User: A phenylalanine sits in a loop of this target, a superoxide dismutase from Actinomycetes, and an 82-residue minibinder is modelled against it. What surrounds it?

Target: MAIISAYTLPGERVLPEGIAYSSAHGFYAGSIADGTIFRGSLDDELAQVWQPPGKDARTCVLGMAVHRDQWLVACGGETGHLFVYDMADSALVARRTVPAAKTLLNDVWTVGGAAFVTDSARPVLWRLPLGATPQAIGEPEVFADLSSAGANAFLNGITATADGTALLVAAQGTGTLWRVETASGAVEQVHLPEGCGFCADGLLLLGDRLLLGVVNETREGTIVFSLAAVALDAAARKAVPVGKWDDPRFDTPTTIALARRRLLVVNSQLTRAEPAAPFHVISMDLPPLP

Starting binder: MDINLDELKKLIESLDDDSKKMKNFKKAFYSIMDELKENADDPEKLKKAKDKLIVLMQQYHPFLWVNGVDISPEDVKEILNQ

A model of the two together, with the target as the first chain:
Amino acid sequence: MAIISAYTLPGERVLPEGIAYSSAHGFYAGSIADGTIFRGSLDDELAQVWQPPGKDARTCVLGMAVHRDQWLVACGGETGHLFVYDMADSALVARRTVPAAKTLLNDVWTVGGAAFVTDSARPVLWRLPLGATPQAIGEPEVFADLSSAGANAFLNGITATADGTALLVAAQGTGTLWRVETASGAVEQVHLPEGCGFCADGLLLLGDRLLLGVVNETREGTIVFSLAAVALDAAARKAVPVGKWDDPRFDTPTTIALARRRLLVVNSQLTRAEPAAPFHVISMDLPPLP
Amino acid sequence: MDINLDELKKLIESLDDDSKKMKNFKKAFYSIMDELKENADDPEKLKKAKDKLIVLMQQYHPFLWVNGVDISPEDVKEILNQ
């Protein structure tokens, strides 16, 4: 059986940003441009529109996360909306709006019966209780204050430790990484060596302690992208860089997901002056790890 | 949006640069501004510099927006056509 190396997202100006993977339902990619959500099978080169643009007042989609192979949680960016969809029948289960005037809901991770959402316009994490049924889905409230990350923290990618006791959050604006206790909301910085640039968009934990980030840097008007990996200590309070990889197929990568034993990487095309179809999620081998 | 390139430059100059991301943005922005000025008489190099500005402003649009600068990629193209 031939390995599919790229999945096409249909549309003329998709500009995909977020991705999530469910072993039961496939992968989901979201458009920052118009809020379309696509669904793909690992066995099909062409993904399909799953949620049409504009439906449910969804005009952009950034990060997404799967809850218990049942619900897809999607961030609505500057609209301040959070969407919960049933993955079995595509029905809207809930739409919530954070109670703040200016927000940029960027990324989300689900753990411990809740969704935790980074806000790039305010240095906070929002928490949305998910419950077991649609009727038990709560309201979003501020969970943690990450103002200690500094001015213009621009919180972005989020994931959790393997045991789910802490969240790991990228403060892309300052190039720092933060640990937030899932139970208490207690915040502390993950120690990185001096000079370690970890200005990450999407984050992905592999195994127990390997944290991947989609990182970028700007060099004299040119933006360079790579995958970077740090190894966490057992408590997720320290991290050391262990690798950095480019791929010639990268076309402004934003987020990544683990699908079985491969990485799915969203190519947004945001560094093209004229983005154009086709738009892809690429599939690559896991990087070689020390 | 009815601003010209000089007004854009002043708007960007007014932003606090007390974060790594803002410092990197401003450095790239000023480098492109210099490139536009230096290559005003070279159509090929001028076009490349204009494309660089469009890309930079597009990539940083969410970050600039949270900092009070709401200039879309289409606004940038319009500014560059003045």

Reply: That is target F154, in a site made mostly of loops. Binder K21 from helix 2 meets it, along with F63 and V66 from helix 3. Helix 3 also reaches target K102, I223 and the loop from L270 to A273. Every structure and binding outcome here is computed from a modelled interface, not measured. Each mutant is built on, and compared with, the best design so far, called the incumbent.

User: What does V to K at position 55 do?

Reply: It is predicted to diminish binding sharply. Binder V55, in helix 3, rests against target T271, R272 and A273, and the lysine mutant cannot be placed reliably. A long, charged side chain probably fits poorly against this loop.

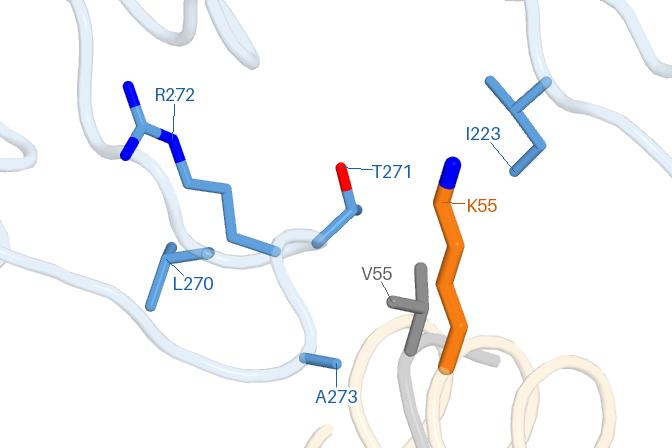
V to K at position 55 beside target T271, R272 and A273, with the old side chain gray, the new one orange and target residues blue. Each close-up shows one of several predicted models, with close polar atoms joined by dashes; some don't hold up in repeat predictions, and the text doesn't count them.

User: What about combining K to S at position 20, L to T at 56, Q to L at 59 and V to T at 66?

Reply: This mutant ranks about level, so the starting design stays. In helix 2, binder S20 keeps the backbone hydrogen bond to target G173 and adds another, but gives up lysine's packing against target T174 and C199. In helix 3, T56 only grazes the target, L59 extends beyond target I223 to F225 and T271, and T66 retains valine's contacts with target L104, A121 and F154. Binder Y60 loses its hydrogen bond to target T218. Gains and losses may cancel.

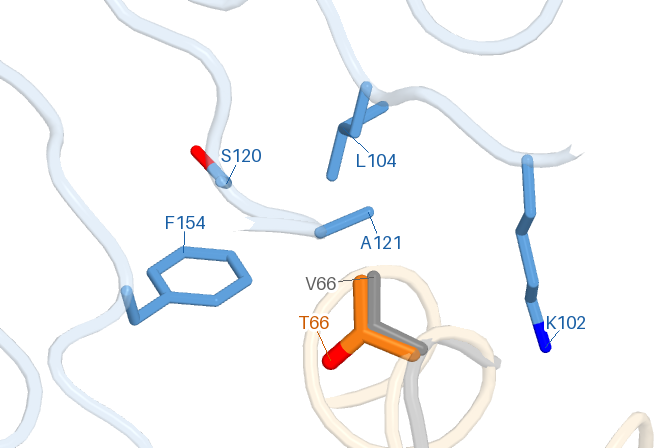
V to T at position 66, with target L104, A121 and F154.

User: And W to H at position 65?

Reply: It ranks far lower. Binder W65, in helix 3, lies against target E78, K102 and T103, and its backbone hydrogen-bonds to K102. With histidine, no dependable binding arrangement emerges, suggesting that the smaller ring cannot replace tryptophan's broad surface.

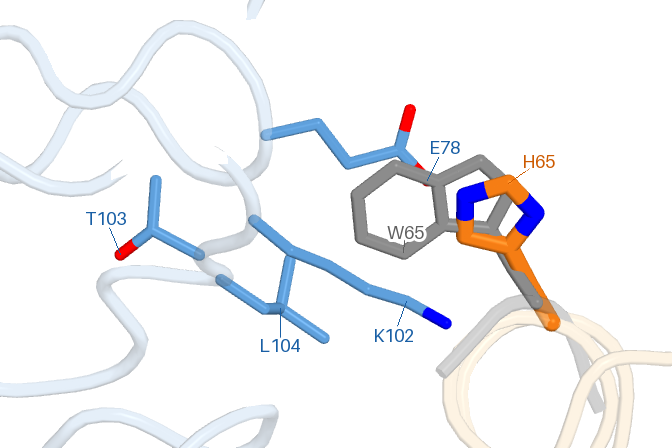
W to H at position 65, with target E78, K102 and T103.

User: How does W to D at position 65 fare?

Reply: Predicted binding diminishes greatly, and the binder's placement is again uncertain. Aspartate could in principle pair with target K102, but it removes the aromatic surface and may be repelled by target E78.

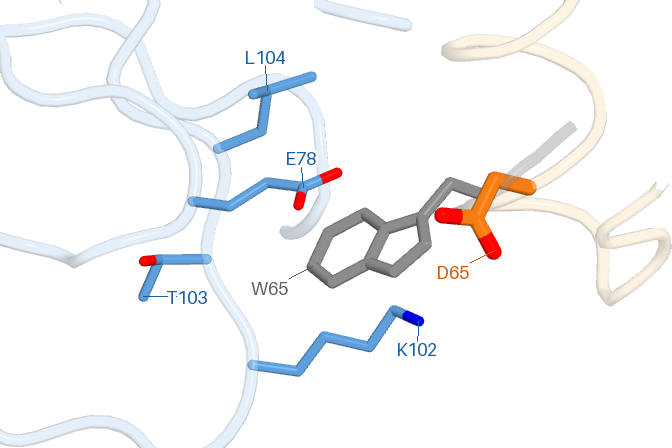
W to D at position 65, with target E78, K102 and T103.

User: What happens with D to W at position 18?

Reply: The mutant ranks far below the incumbent. Binder D18, in a loop, only brushes target A151 and N152, so there is little contact to lose. Tryptophan may be too bulky there, though without a trustworthy model of the complex that remains a guess.

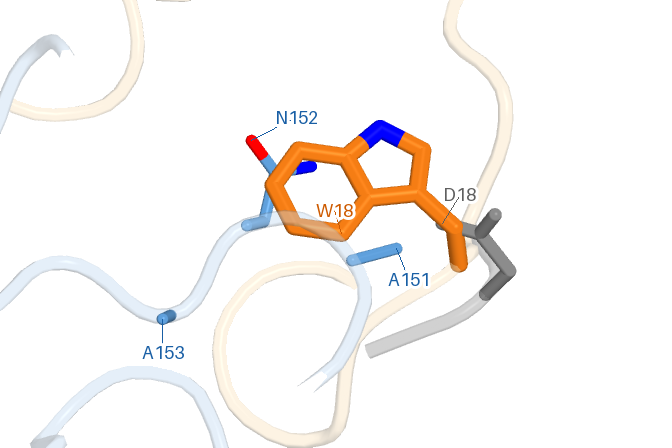
D to W at position 18, laid onto the earlier design's pose, with target A151 and N152.

User: And S to F at position 31?

Reply: This change is predicted to boost binding, and the mutant becomes the incumbent. Serine in helix 2 hardly reaches target E220, whereas phenylalanine lies against it. Binder L56 and Y60 also settle onto target I223, although Y60 loses its bond to target T218. The added packing probably explains the gain, since even a glutamate offers carbon atoms for a ring to cover.

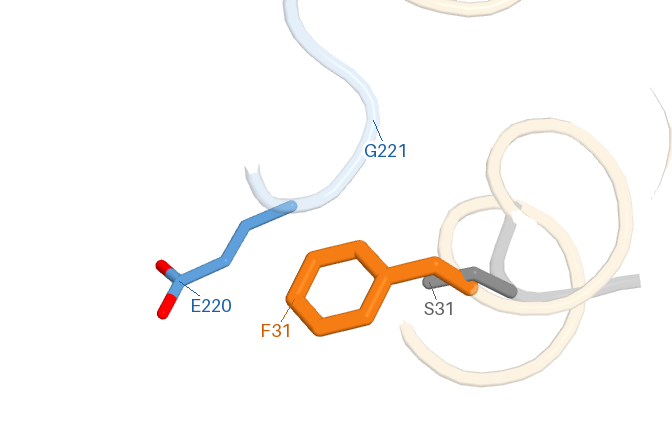
S to F at position 31, with target E220 and G221.

User: What about S to N at position 19, K to L at 20, Y to F at 60 and N to F at 67 together?

Reply: They rank far lower and are dropped. Binder N19, in a loop, gains hydrogen bonds to the backbone of target A151, N152 and G173, while binder L20 and F60 preserve the earlier contacts. In helix 3, F67 trades a hydrogen bond to target N152 for packing. Binder A28 gains contact with target G221, but binder K21 leaves target F154 and binder W65 leaves target T103. These losses may outweigh the gains, but no single change can be blamed.

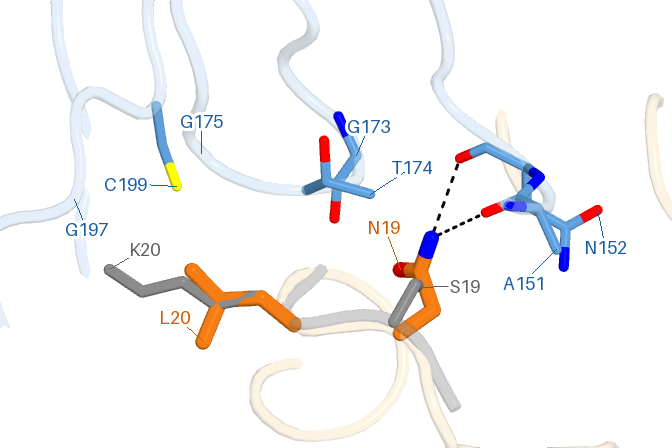
K to L at position 20 and S to N at position 19, with target A151, N152, G173, T174 and C199.

User: What does Q to L at position 59 do alone?

Reply: It ranks higher, so L59 joins F31 in the incumbent. Glutamine here touches target I223, F225 and T271; leucine touches I223, F225 and L270. A nonpolar side chain likely suits that hydrophobic patch better than an amide does. Binder D17 also gains packing and a hydrogen bond with target N152. The earlier mutant containing L59 had other changes and lacked F31, which may have hidden the benefit.

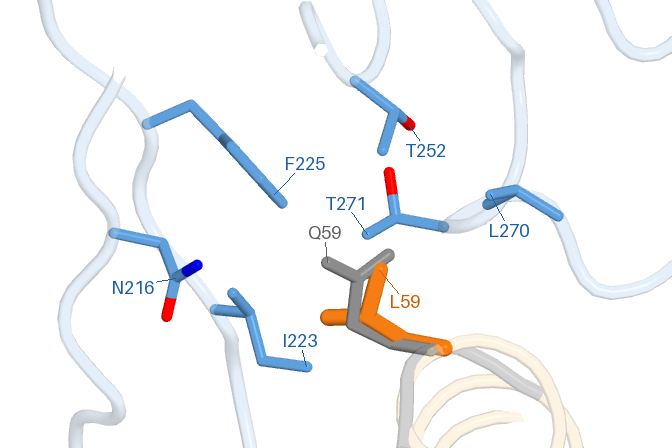
Q to L at position 59, with target I223, F225, L270 and T271.

User: How about W to T at position 65?

Reply: Threonine is predicted to diminish binding. It only skims target E78 and K102, without tryptophan's packing or backbone hydrogen bond. Binder D17 loses target N152, while binder K52 gains a bond to the backbone of target E220. All three replacements suggest that the large ring matters.

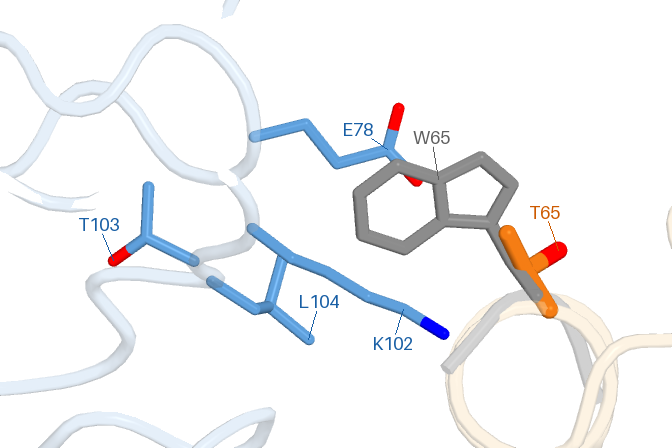
W to T at position 65, with target E78, K102 and T103.

User: And P to S at position 73?

Reply: The rank is essentially unchanged, and the incumbent stays. Neither residue at this helix 4 position makes lasting contact with the target.

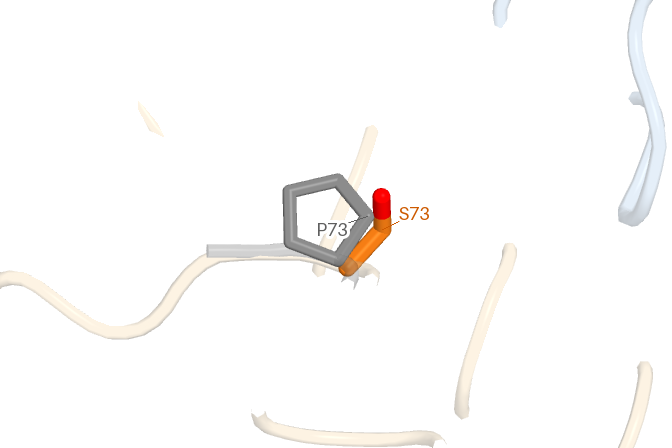
P to S at position 73, with no target residue close enough to be drawn.

User: What comes of E to Q at position 74?

Reply: Predicted binding holds about steady, so the change is not kept. Binder E74, in helix 4, only grazes target R13, and glutamine has no consistent contact. The opposite charges apparently contribute little.

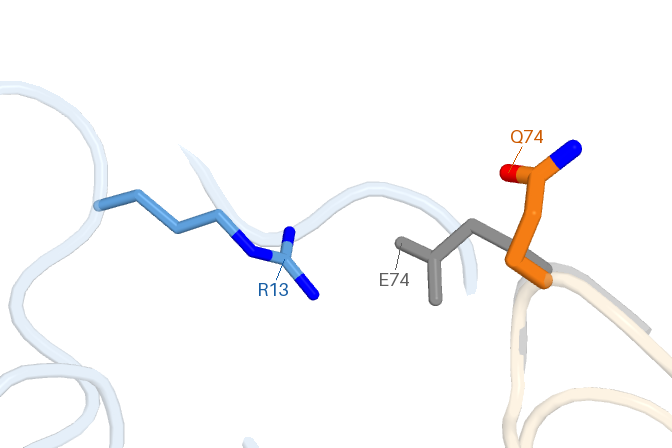
E to Q at position 74, with target R13.

User: What about K to L at position 21?

Reply: It ranks alongside the incumbent and does not replace it. Binder K21 lies against target F154, Q172 and G173, hydrogen-bonds to Q172 and pairs backbones with G173. Leucine loses the F154 contact and Q172 bond but keeps the rest. Other contacts shift too, but lysine's charge seems dispensable.

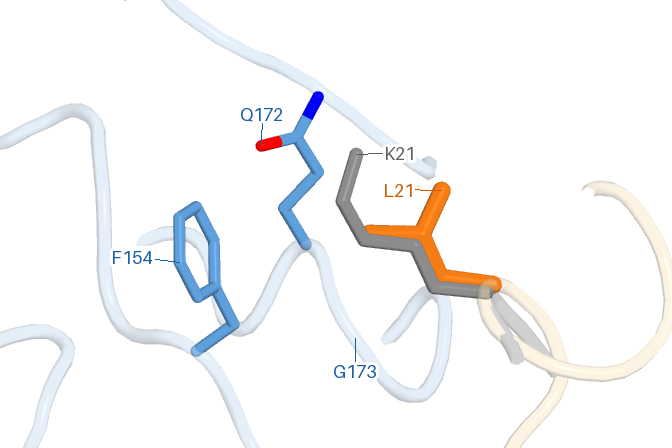
K to L at position 21, with target F154, Q172 and G173.

User: And K to W at position 21?

Reply: This mutant ranks lower. Tryptophan keeps lysine's packing partners and backbone bond, but loses the hydrogen bond to target Q172. Leucine loses that too without penalty, so bulk is the likelier cause. The ring may nudge the binder: its P62 now meets target F154, and its L59 moves from target L270 to T271.

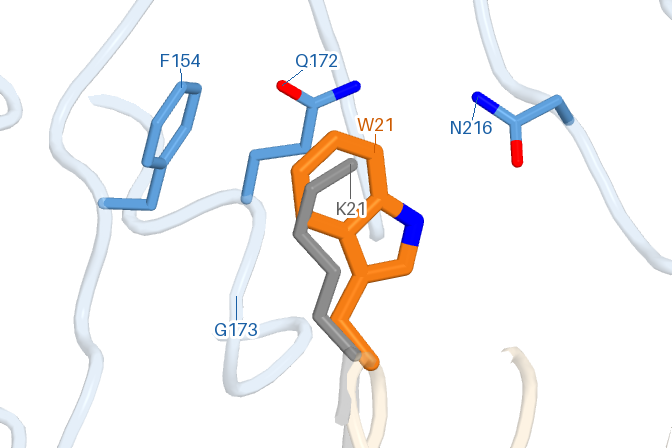
K to W at position 21, with target F154, Q172 and G173.

User: How does I to M at position 3 compare?

Reply: The ranking hardly moves, and isoleucine stays. This binder loop position has no stable target contact with either side chain.

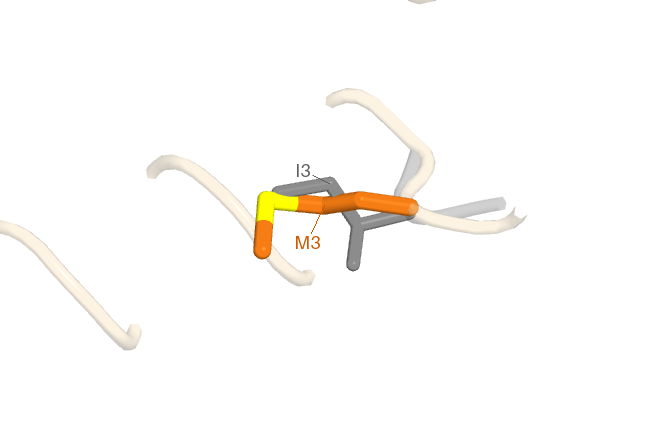
I to M at position 3, with no target residue near enough to be drawn.

User: What does Q to V at position 58 do?

Reply: The change is predicted to diminish binding. Binder Q58, in helix 3, hydrogen-bonds to the backbone of target L270 and R272 and leans on L270. Valine scarcely reaches L270, and its side chain cannot form those bonds, which probably explains the drop. Binder D17 and I54 also lose target N152 and A273, respectively.

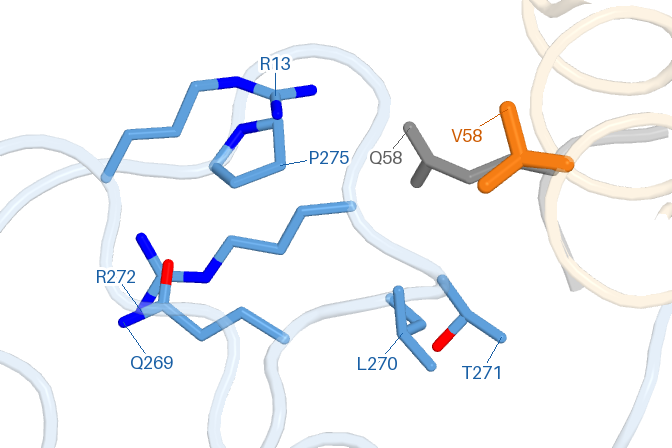
Q to V at position 58, with target L270, T271 and R272.

User: And D to N at position 18, K to M at 21, N to E at 24 and V to A at 55 together?

Reply: The combination ranks higher and becomes the incumbent. Binder D18 has no settled contact, whereas N18 touches target A151 and hydrogen-bonds to N152, as binder D17 lets go. Binder M21 keeps lysine's packing and backbone bond, though not its bond to target Q172. In helix 2, E24 hydrogen-bonds to target T218, which asparagine only brushes. Binder A55 keeps target T271 but releases R272 and A273. Elsewhere, binder Q58 gains a bond to target R13, binder F31 reaches target G221, and binder L59 trades target L270 for T271. The new hydrogen bonds plausibly help, but no change can be credited individually.

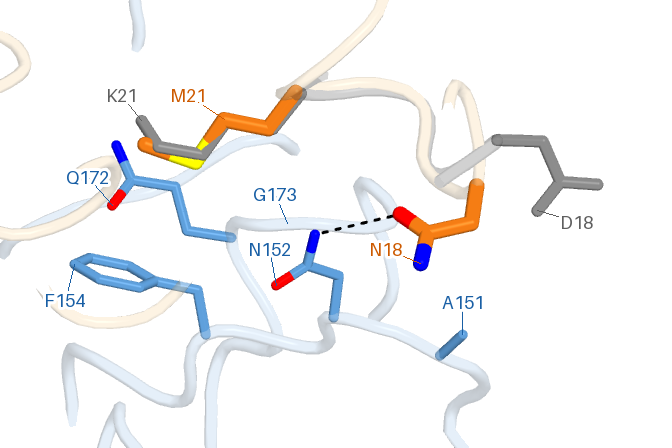
K to M at position 21 and D to N at position 18, with target A151, N152, F154, Q172 and G173.

User: Which design is best overall?

Reply: This incumbent, which ranks far higher than the start and has a confidently predicted interface. It carries N18, M21, E24, F31, A55 and L59.

Final binder: MDINLDELKKLIESLDDNSKMMKEFKKAFYFIMDELKENADDPEKLKKAKDKLIALMQLYHPFLWVNGVDISPEDVKEILNQ

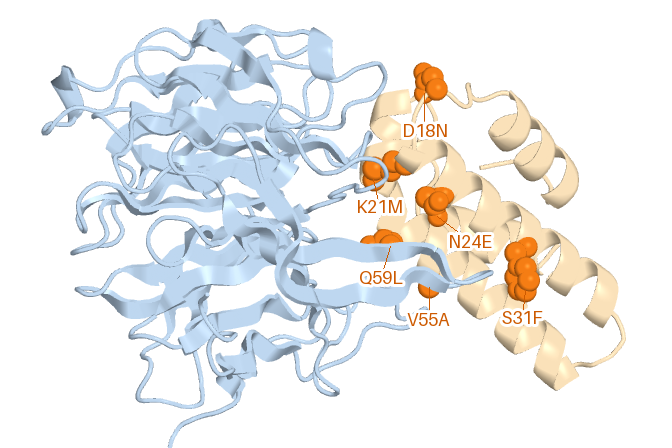
The whole final complex, with the target pale blue, the binder pale orange and side chains that differ from the start as orange spheres.

User: What does this target want from a binder?

Reply: The predictions favor tryptophan at binder position 65 against target E78, K102 and T103, glutamine at 58 bonding to the backbone of target L270 and R272, leucine at 59 on target I223 and F225, and phenylalanine at 31 over target E220. Single changes support each of these.

Around target F154, the favored design keeps binder F63 and V66, with a medium-sized or flexible side chain at 21 and backbone bonds from 20 and 21 to target G173. Polar residues at 18 and 24, bonding to target N152 and T218, are favored only as part of a group that includes methionine at 21 and alanine at 55.

The predictions argue against lysine at 55, where a compact nonpolar residue fits, against tryptophan at 18 or 21, and against shrinking binder W65 or removing the amide of binder Q58.